Sequence edits to a minibinder against Prohormone-4

The target is Prohormone-4 from Cyclophyllidea.

Target sequence: MNSFAEIKEAVPVGNGCPVTAPWPCQQYFFCLSFAFVCDGEIDCPDGYDENPRLCVAKNRPAVALLEGFITKYRHWLVPKYLGNGEPKFIAYNLAISQNIEDYRKNMQLTEEQFNNLARLLDEVVKGRQMGLLMLGMPLQSWSEVYIVLRPVAKGLLYSSSHNQS

Starting binder: PANLTPEEREEREEELDEVLEEIEEAAEDPDTTEAQVADLFFEVFGLWQIGIASDDQLLLSVNAAFNILEAIARAQ

Predicted complex (target, then binder):
């Protein structure tokens, strides 16, 4: 069984939701429009539309976009900032890790790699182009690096699915 | 997964492989509709509920689905 829920086999395969509310809750008789998924309010009876792990994945860049980005900038980012791994494996972990500590665990980052990553992501979130250049960002890469990494950095540093209390 | 024979499990695993491939194809197809995205995700969701798709496969499918939806919205 997986970590979301234990599930009886009788659940039908295929989408029974109407086109106006196509997202199935875990209880497939409840349907939401896509706009209600991860909107900050529980709308599914079981709260699945606000599951923190689901909402992290919802809010990250596409794996294919991340993979292409990592491949392009591999000599800068790997292994110093992102750890060892093929670009696709790194992209998967950037897309679904809930926070920087989860990413460290999944990629088995050393303490030095973890500190390097935290520093890199902080410069991205704060929009510090000169800071990124000091960390080795190639010339004329700022707009691409910022656009791709900003949502990753915000998600890993500030958890997009949780408010602090 | 409680009630699948080995043959049924193999068939469901083949279905998972097919639907994951369809999601990748949908991400590249500019004509993909919201209804198609919902159908594909629902198939992965059902396979996750019966223990065939992993938690990571479900989460990667959520990531793909909502990025496709964003691309659809930007094209309009």
């Amino acid at each position: 069984m997986n970590s979301f829920a234990e599930i009886k086999e009788a659940v039908p395969v295929g989408n029974g939701c109407p086109v106006t509310a196509p997202w199935p809750c875990q209880q497939y008789f409840f349907c939401l429009s896509f706009a209600f998924v991860c909107d900050g309010e529980i709308d599914c009876p079981d709260g699945y539309d606000e599951n923190p792990r689901l909402c992290v994945a919802k809010n990250r860049p596409a794996v294919a976009l991340l993979e292409g980005f990592i491949t392009k900038y591999r000599h800068w980012l790997v292994p110093k900032y992102l750890g060892n791994g093929e670009p696709k494996f790194i992209a998967y972990n950037l897309a679904i890790s809930q926070n920087i500590e989860d990413y460290r665990k999944n990629m088995q980052l050393t303490e030095e790699q973890f500190n390097n990553l935290a520093r890199l992501l902080d410069e991205v979130v704060k929009g510090r182009q000169m800071g990124l250049l000091m960390l080795g960002m190639p010339l004329q890469s700022w707009s691409e690096v910022y656009i791709v990494l900003r949502p990753v950095a915000k998600g890993l540093l500030y958890s997009s699915s949780h408010n602090q209390s | 997964p409680a009630n699948l024979t080995p043959e049924e499990r193999e068939e469901r695993e083949e279905e998972l492989d097919e639907v994951l491939e369809e999601i990748e194809e949908a991400a590249e197809d500019p004509d993909t509709t919201e209804a198609q995205v919902a159908d594909l995700f629902f198939e992965v969701f059902g396979l996750w509920q019966i223990g065939i798709a992993s938690d990571d496969q479900l989460l990667l499918s959520v990531n793909a689905a909502f990025n496709i939806l964003e691309a659809i919205a930007r094209a309009q």

All structures and outcomes here are computational predictions of the binding interface, not measurements.

The first variant combines P1A and L60N. Binder P1, in a loop, makes no stable target contact, while L60 in helix 3 rests against target Y92 and I96. Swapped into the starting design, the pair greatly impairs predicted binding. No reliable pose emerges. Placing a polar amide against a hydrophobic patch is the likelier cause, although neither edit is tested alone. The starting design remains the incumbent.

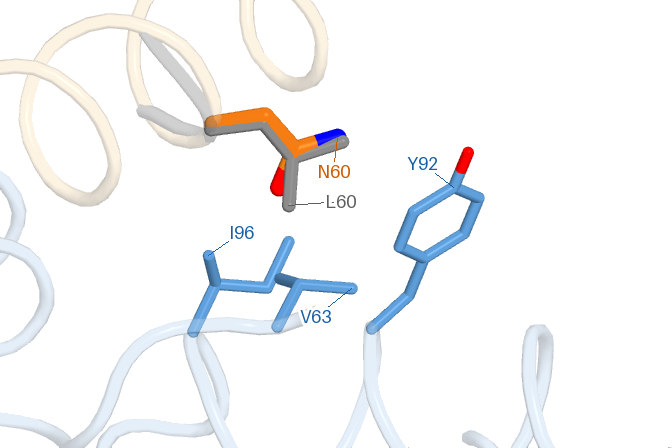
L60N, overlaid on the earlier design's pose, with the old side chain in gray, the new one in orange and target V63, Y92 and I96 in blue. Dashes in these pictures mark polar contacts in a single prediction; the text goes by what most predictions agree on, which may be fewer bonds.

D39E lengthens an acidic side chain in helix 2 that only grazes target N15. This variant is expected to bind about as well as the incumbent and is not kept. The glutamate finds no lasting contact, suggesting that the position contributes little.

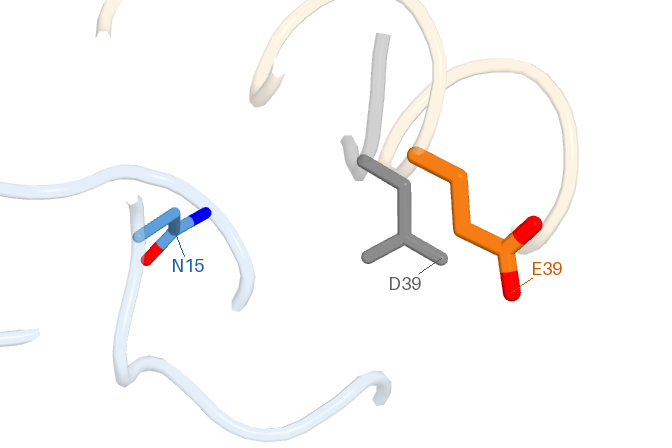
D39E beside target N15.

F45Y adds a hydroxyl to a helix 2 ring that lies against target Q26. The prediction flags it as probably neutral for affinity, and the incumbent stays. The tyrosine meets target N15 and P24 instead, while binder F42 gains target G16 and binder F66 loses target W23. These exchanges may roughly cancel.

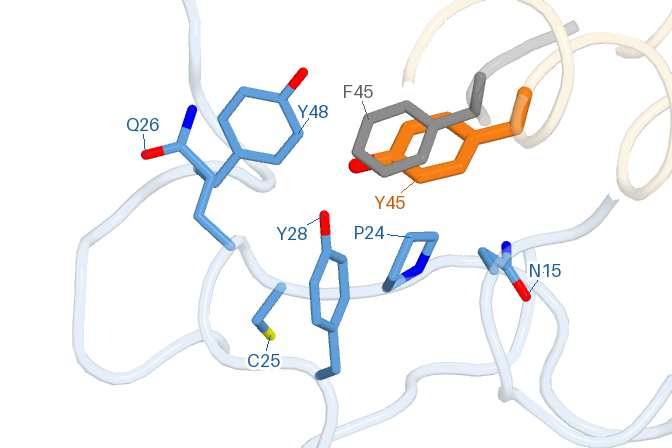
F45Y with target N15, P24, Q26 and Y48.

W48P replaces a helix 2 tryptophan that also touches target Q26. When it is introduced, predicted binding declines sharply, and the edit is dropped. The proline has no stable contact and the pose shifts, with binder V62 losing target L54 as new contacts form elsewhere. Proline lacks a backbone amide hydrogen, so a distorted helix is a plausible cause.

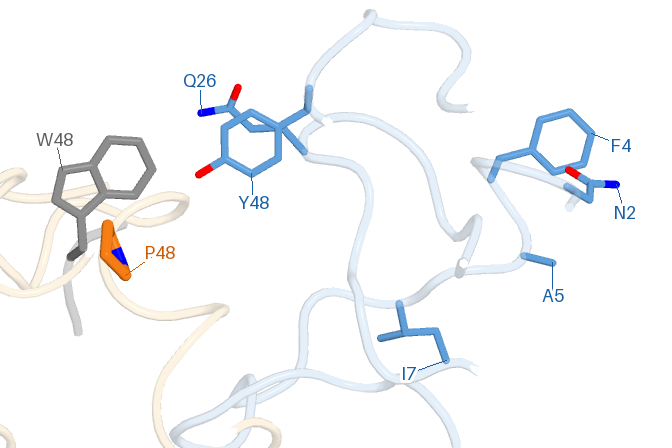
W48P with target F4, I7, Q26 and Y48.

Q49L and I50L come together in helix 2, where Q49 brushes target Q26 and I50 has no consistent partner. Swapped into the incumbent, they leave modelled binding essentially unaltered and are not retained. Binder L49 only skims target P12 and L50 remains unengaged, so the leucines probably bury little target surface.

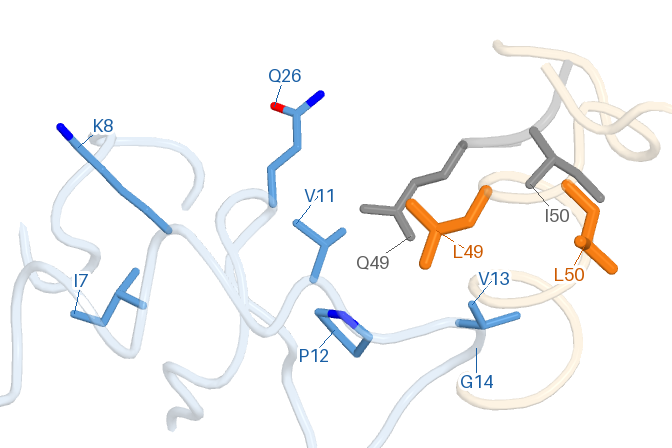
Q49L and I50L with target V11, P12, V13 and Q26.

L59W and F66E alter helix 3. Binder L59 contacts target R53, A57 and I96, and binder F66 sits among target W23, F34, V37 and K58. The variant is predicted to bind far less avidly than the incumbent and is discarded. In a shifted pose, the tryptophan meets target L54, A57 and K58, the glutamate keeps only F34, and binder A38 loses target P22 and F34. Extra bulk at 59, a charge in the largely hydrophobic site at 66, or both could be responsible.

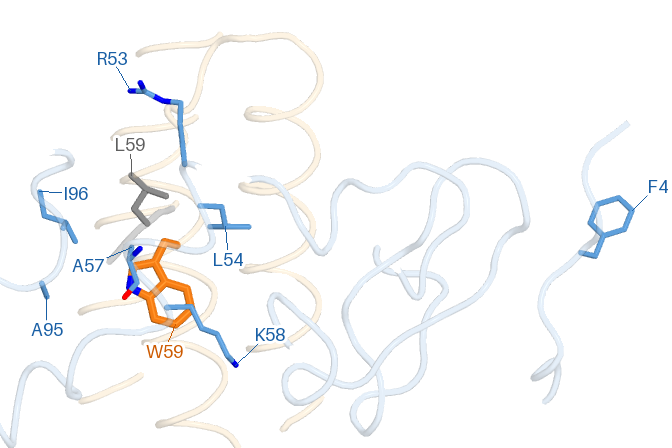
L59W with target R53, L54, A57, K58 and I96.

W48Y puts a smaller aromatic residue in place of the binder tryptophan next to target Q26. It is flagged as making little difference to predicted affinity, so tryptophan stays. The tyrosine holds no steady contact. The Q26 contact therefore seems dispensable, which supports backbone disruption as the explanation for the proline result.

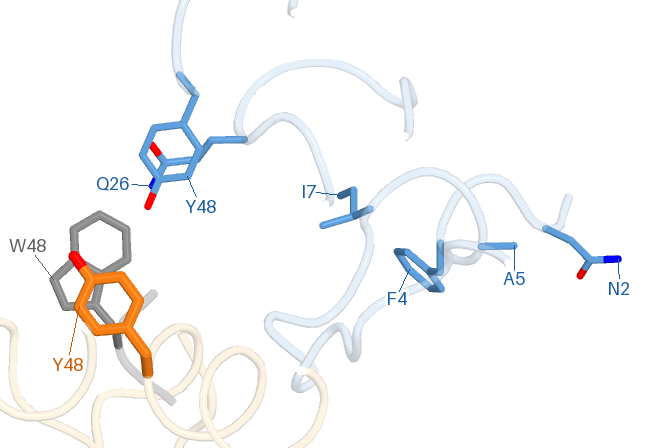
Binder W48Y with target F4, I7, Q26 and Y48.

F42M and E43Q change neighbors in helix 2. Binder F42 lies on target G14, N15 and P24, while E43 has no regular contact. When the pair is introduced, predicted binding improves, and this variant becomes the incumbent. Binder M42 runs along target N15, C17, P18, V19 and P22 and forms a backbone-to-backbone hydrogen bond with N15, while Q43 reaches target V13. Binder A38, F41 and F45 gain target V19, F34 and N15, respectively, although binder F66 loses target W23. Flexible methionine may follow this loop better than a rigid ring does, but the gain cannot be assigned to either edit alone.

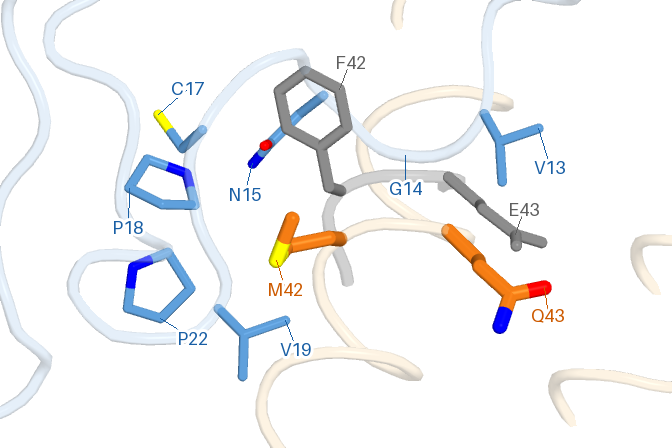
F42M and E43Q with target V13, N15, C17, P18, V19 and P22.

V62I slightly enlarges a helix 3 residue that touches target W23, A57 and K58. Swapped into the incumbent, it does not appreciably alter computed binding and is not kept. Isoleucine trades target K58 for L54, while binder L58 loses target L54 and binder L59 loses target R53. Packing appears to be redistributed without benefit.

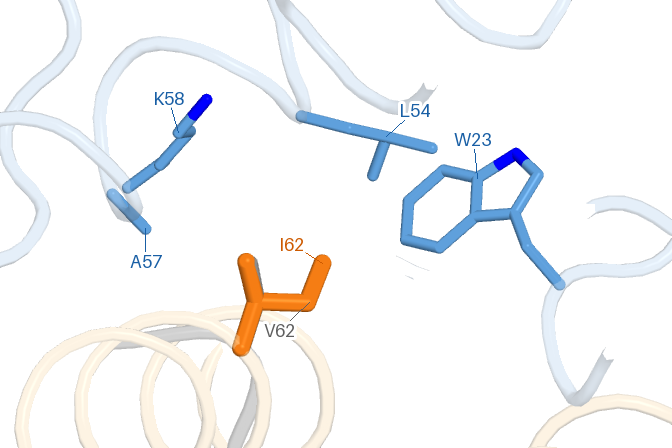
V62I with target W23, L54, A57 and K58.

F45Q places an amide in helix 2 where the ring now contacts target N15, P24 and Y48. The variant is predicted to bind more avidly than the incumbent and replaces it. Glutamine keeps the P24 contact and hydrogen bonds to target N15 and Y48. Their amide and hydroxyl groups probably suit a polar partner of this reach, since tyrosine, tried in the starting design, forms neither bond.

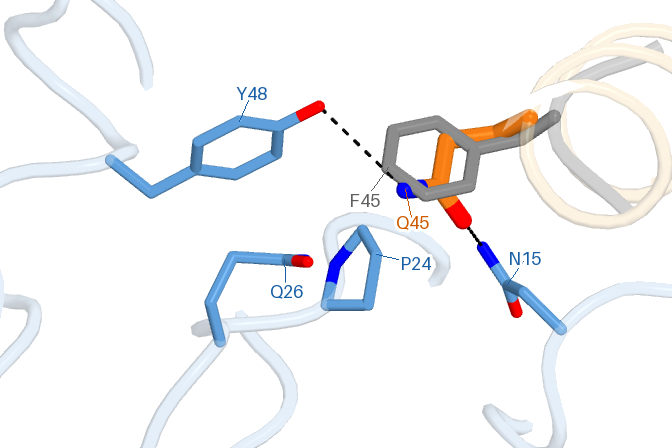
F45Q with target N15, P24, Q26 and Y48.

A38T in helix 2 is paired with F66H in helix 3. Binder A38 nestles against target V19, P22 and F34, and binder F66 against target F34, V37 and K58. The prediction flags a large affinity loss, and the incumbent stands. Both positions lose target F34, and histidine retains only K58. The hydrogen bonds from binder M42 to target N15 and from binder Q45 to target Y48 also disappear. Poorer hydrophobic packing around F34 is a likely reason, with each edit's share unresolved.

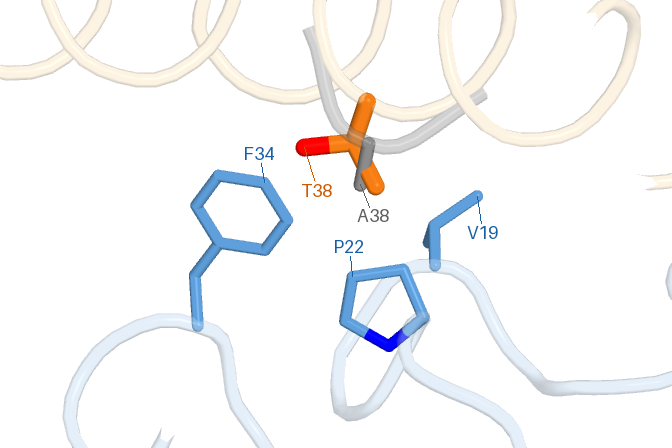
A38T with target V19, P22 and F34.

F41I and L60I introduce beta-branched residues into helices 2 and 3. Binder F41 spans target P22, W23, P24 and F34, and binder L60 touches target Y92 and I96. With both introduced, predicted binding declines, and neither is carried forward. Binder I60 keeps its partners, but I41 reaches only target F34, and binder A38 loses target V19. Loss of the broad ring is the more evident explanation, though it is not isolated.

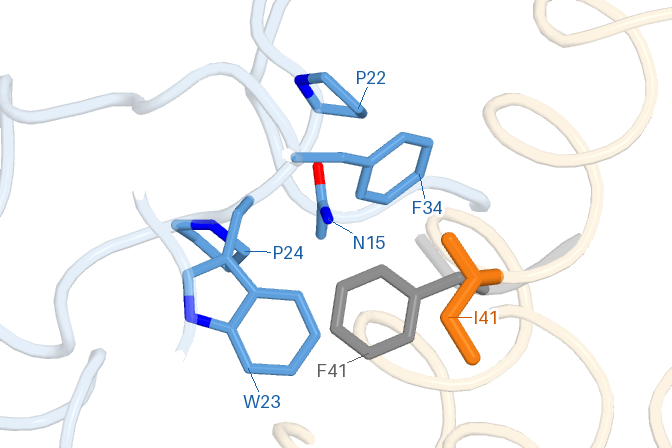
F41I with target P22, W23, P24 and F34.

M42I comes with N63Y. Binder M42 lines the target loop from G14 to P22, while N63 in helix 3 hydrogen bonds to the backbone of target A57, R60 and P61. Swapped into the incumbent, the edits severely impair predicted binding and are rejected. No dependable pose is available, so contacts cannot explain the result. Tyrosine may be too large to reproduce the asparagine's bonds, and isoleucine may fit the loop poorly.

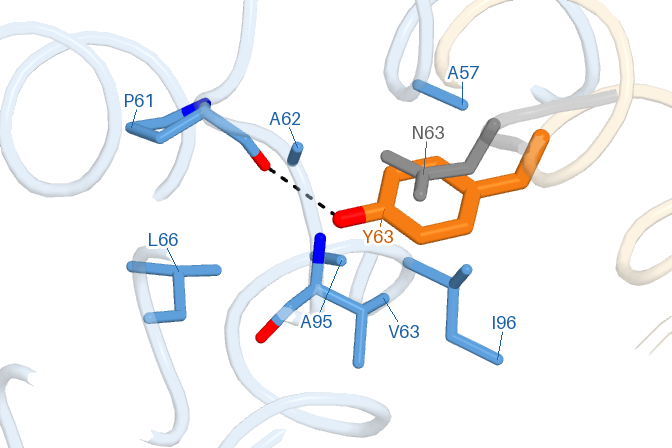
N63Y with target A57, P61, A62 and V63.

F66K alone replaces the helix 3 ring lying on target F34, V37 and K58. This variant is expected to bind much less avidly than the incumbent and is set aside. Lysine hydrogen bonds to the backbone of target K58 and R60 but leaves F34 and V37. The bonds from binder M42 to target N15 and binder Q45 to target Y48 are again lost. The new polar contacts apparently cannot replace the ring's hydrophobic packing, consistent with the glutamate and histidine variants.

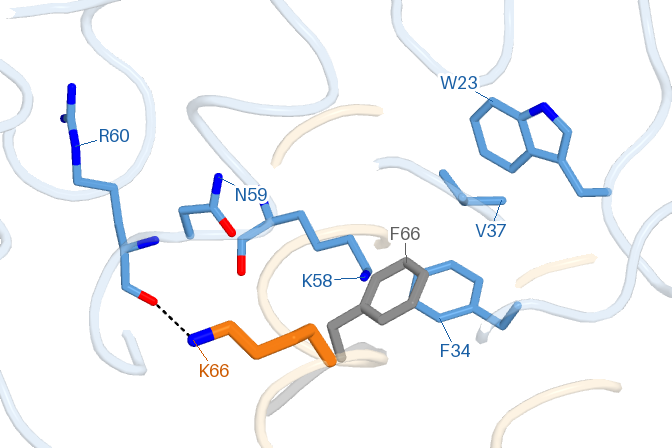
F66K with target F34, V37, K58 and R60.

E70D shortens a helix 3 side chain that has no persistent target contact. It is flagged as probably neutral for predicted affinity and is not adopted. Aspartate is equally unengaged and keeps the charge, which presumably explains the result.

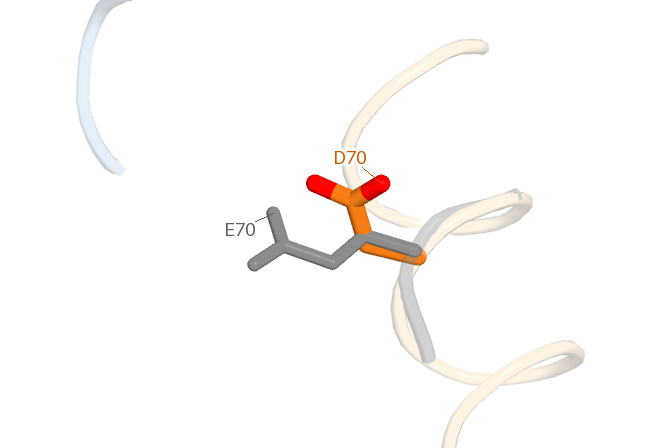
E70D, with no target residue near enough to be drawn.

V62F puts a ring in helix 3 where valine fits among target W23, L54, A57 and K58. When it is introduced, modelled binding falls steeply, and valine stays. Phenylalanine reaches target V37 and C38 but gives up A57 and K58. Binder A38 also loses target F34, and binder Q45 its bond to target Y48. Since isoleucine is tolerated, the ring probably exceeds the available space.

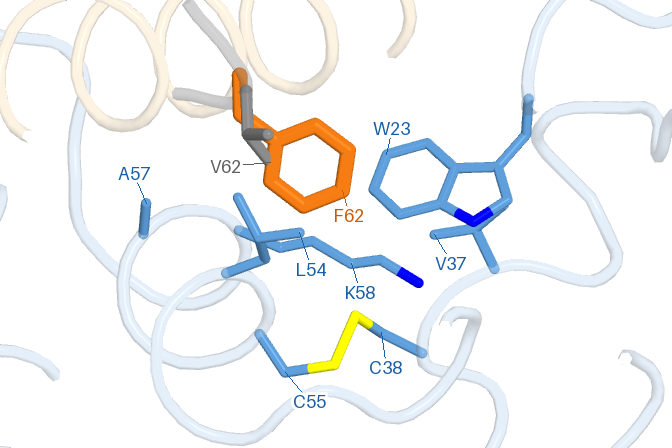
V62F with target W23, V37, C38, L54, A57 and K58.

The best design overall carries F42M, E43Q and F45Q and is predicted to bind far better than the starting design.

Final binder: PANLTPEEREEREEELDEVLEEIEEAAEDPDTTEAQVADLFMQVQGLWQIGIASDDQLLLSVNAAFNILEAIARAQ

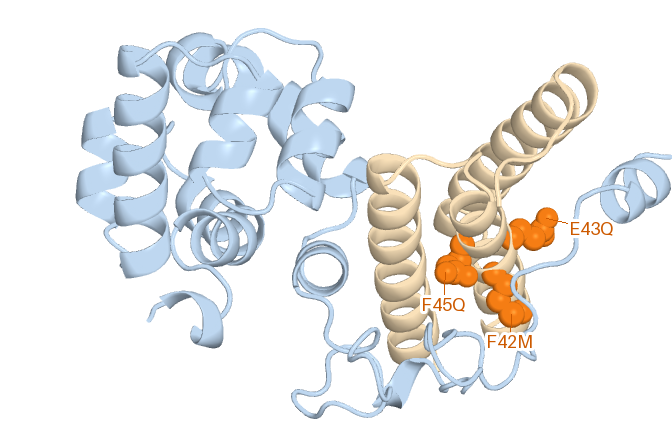
The final complex, with the target in pale blue, the binder in pale orange and side chains that differ from the start as orange spheres.

Against this target, the predictions favor an interface carried by binder helices 2 and 3, with hydrophobic packing and well-placed amides. On helix 2, they favor small A38 and aromatic F41 against target P22 and F34, flexible M42 accompanied by Q43 along the target's V13 to P22 loop, and Q45 bonding to target N15 and Y48. On helix 3, they favor L59 and L60 near target I96, valine or isoleucine at 62, F66 over target F34 and V37, and N63 bonding to the target backbone. The preferences at 38, 41, 42, 43, 59, 60 and 63 rest on paired edits and are less certain. Binder N67 also bonds to the target backbone, and binder E24 and D55 form salt bridges with target K88 and R53, though none of these is varied.

The edits tried at binder positions 39, 49, 50 and 70 make little predicted difference. The predictions argue most directly against proline at 48, a bulky ring at 62 and lysine at 66, and more tentatively against other polar residues at 60 or 66, loss of the ring at 41 and larger side chains at 38, 59 or 63.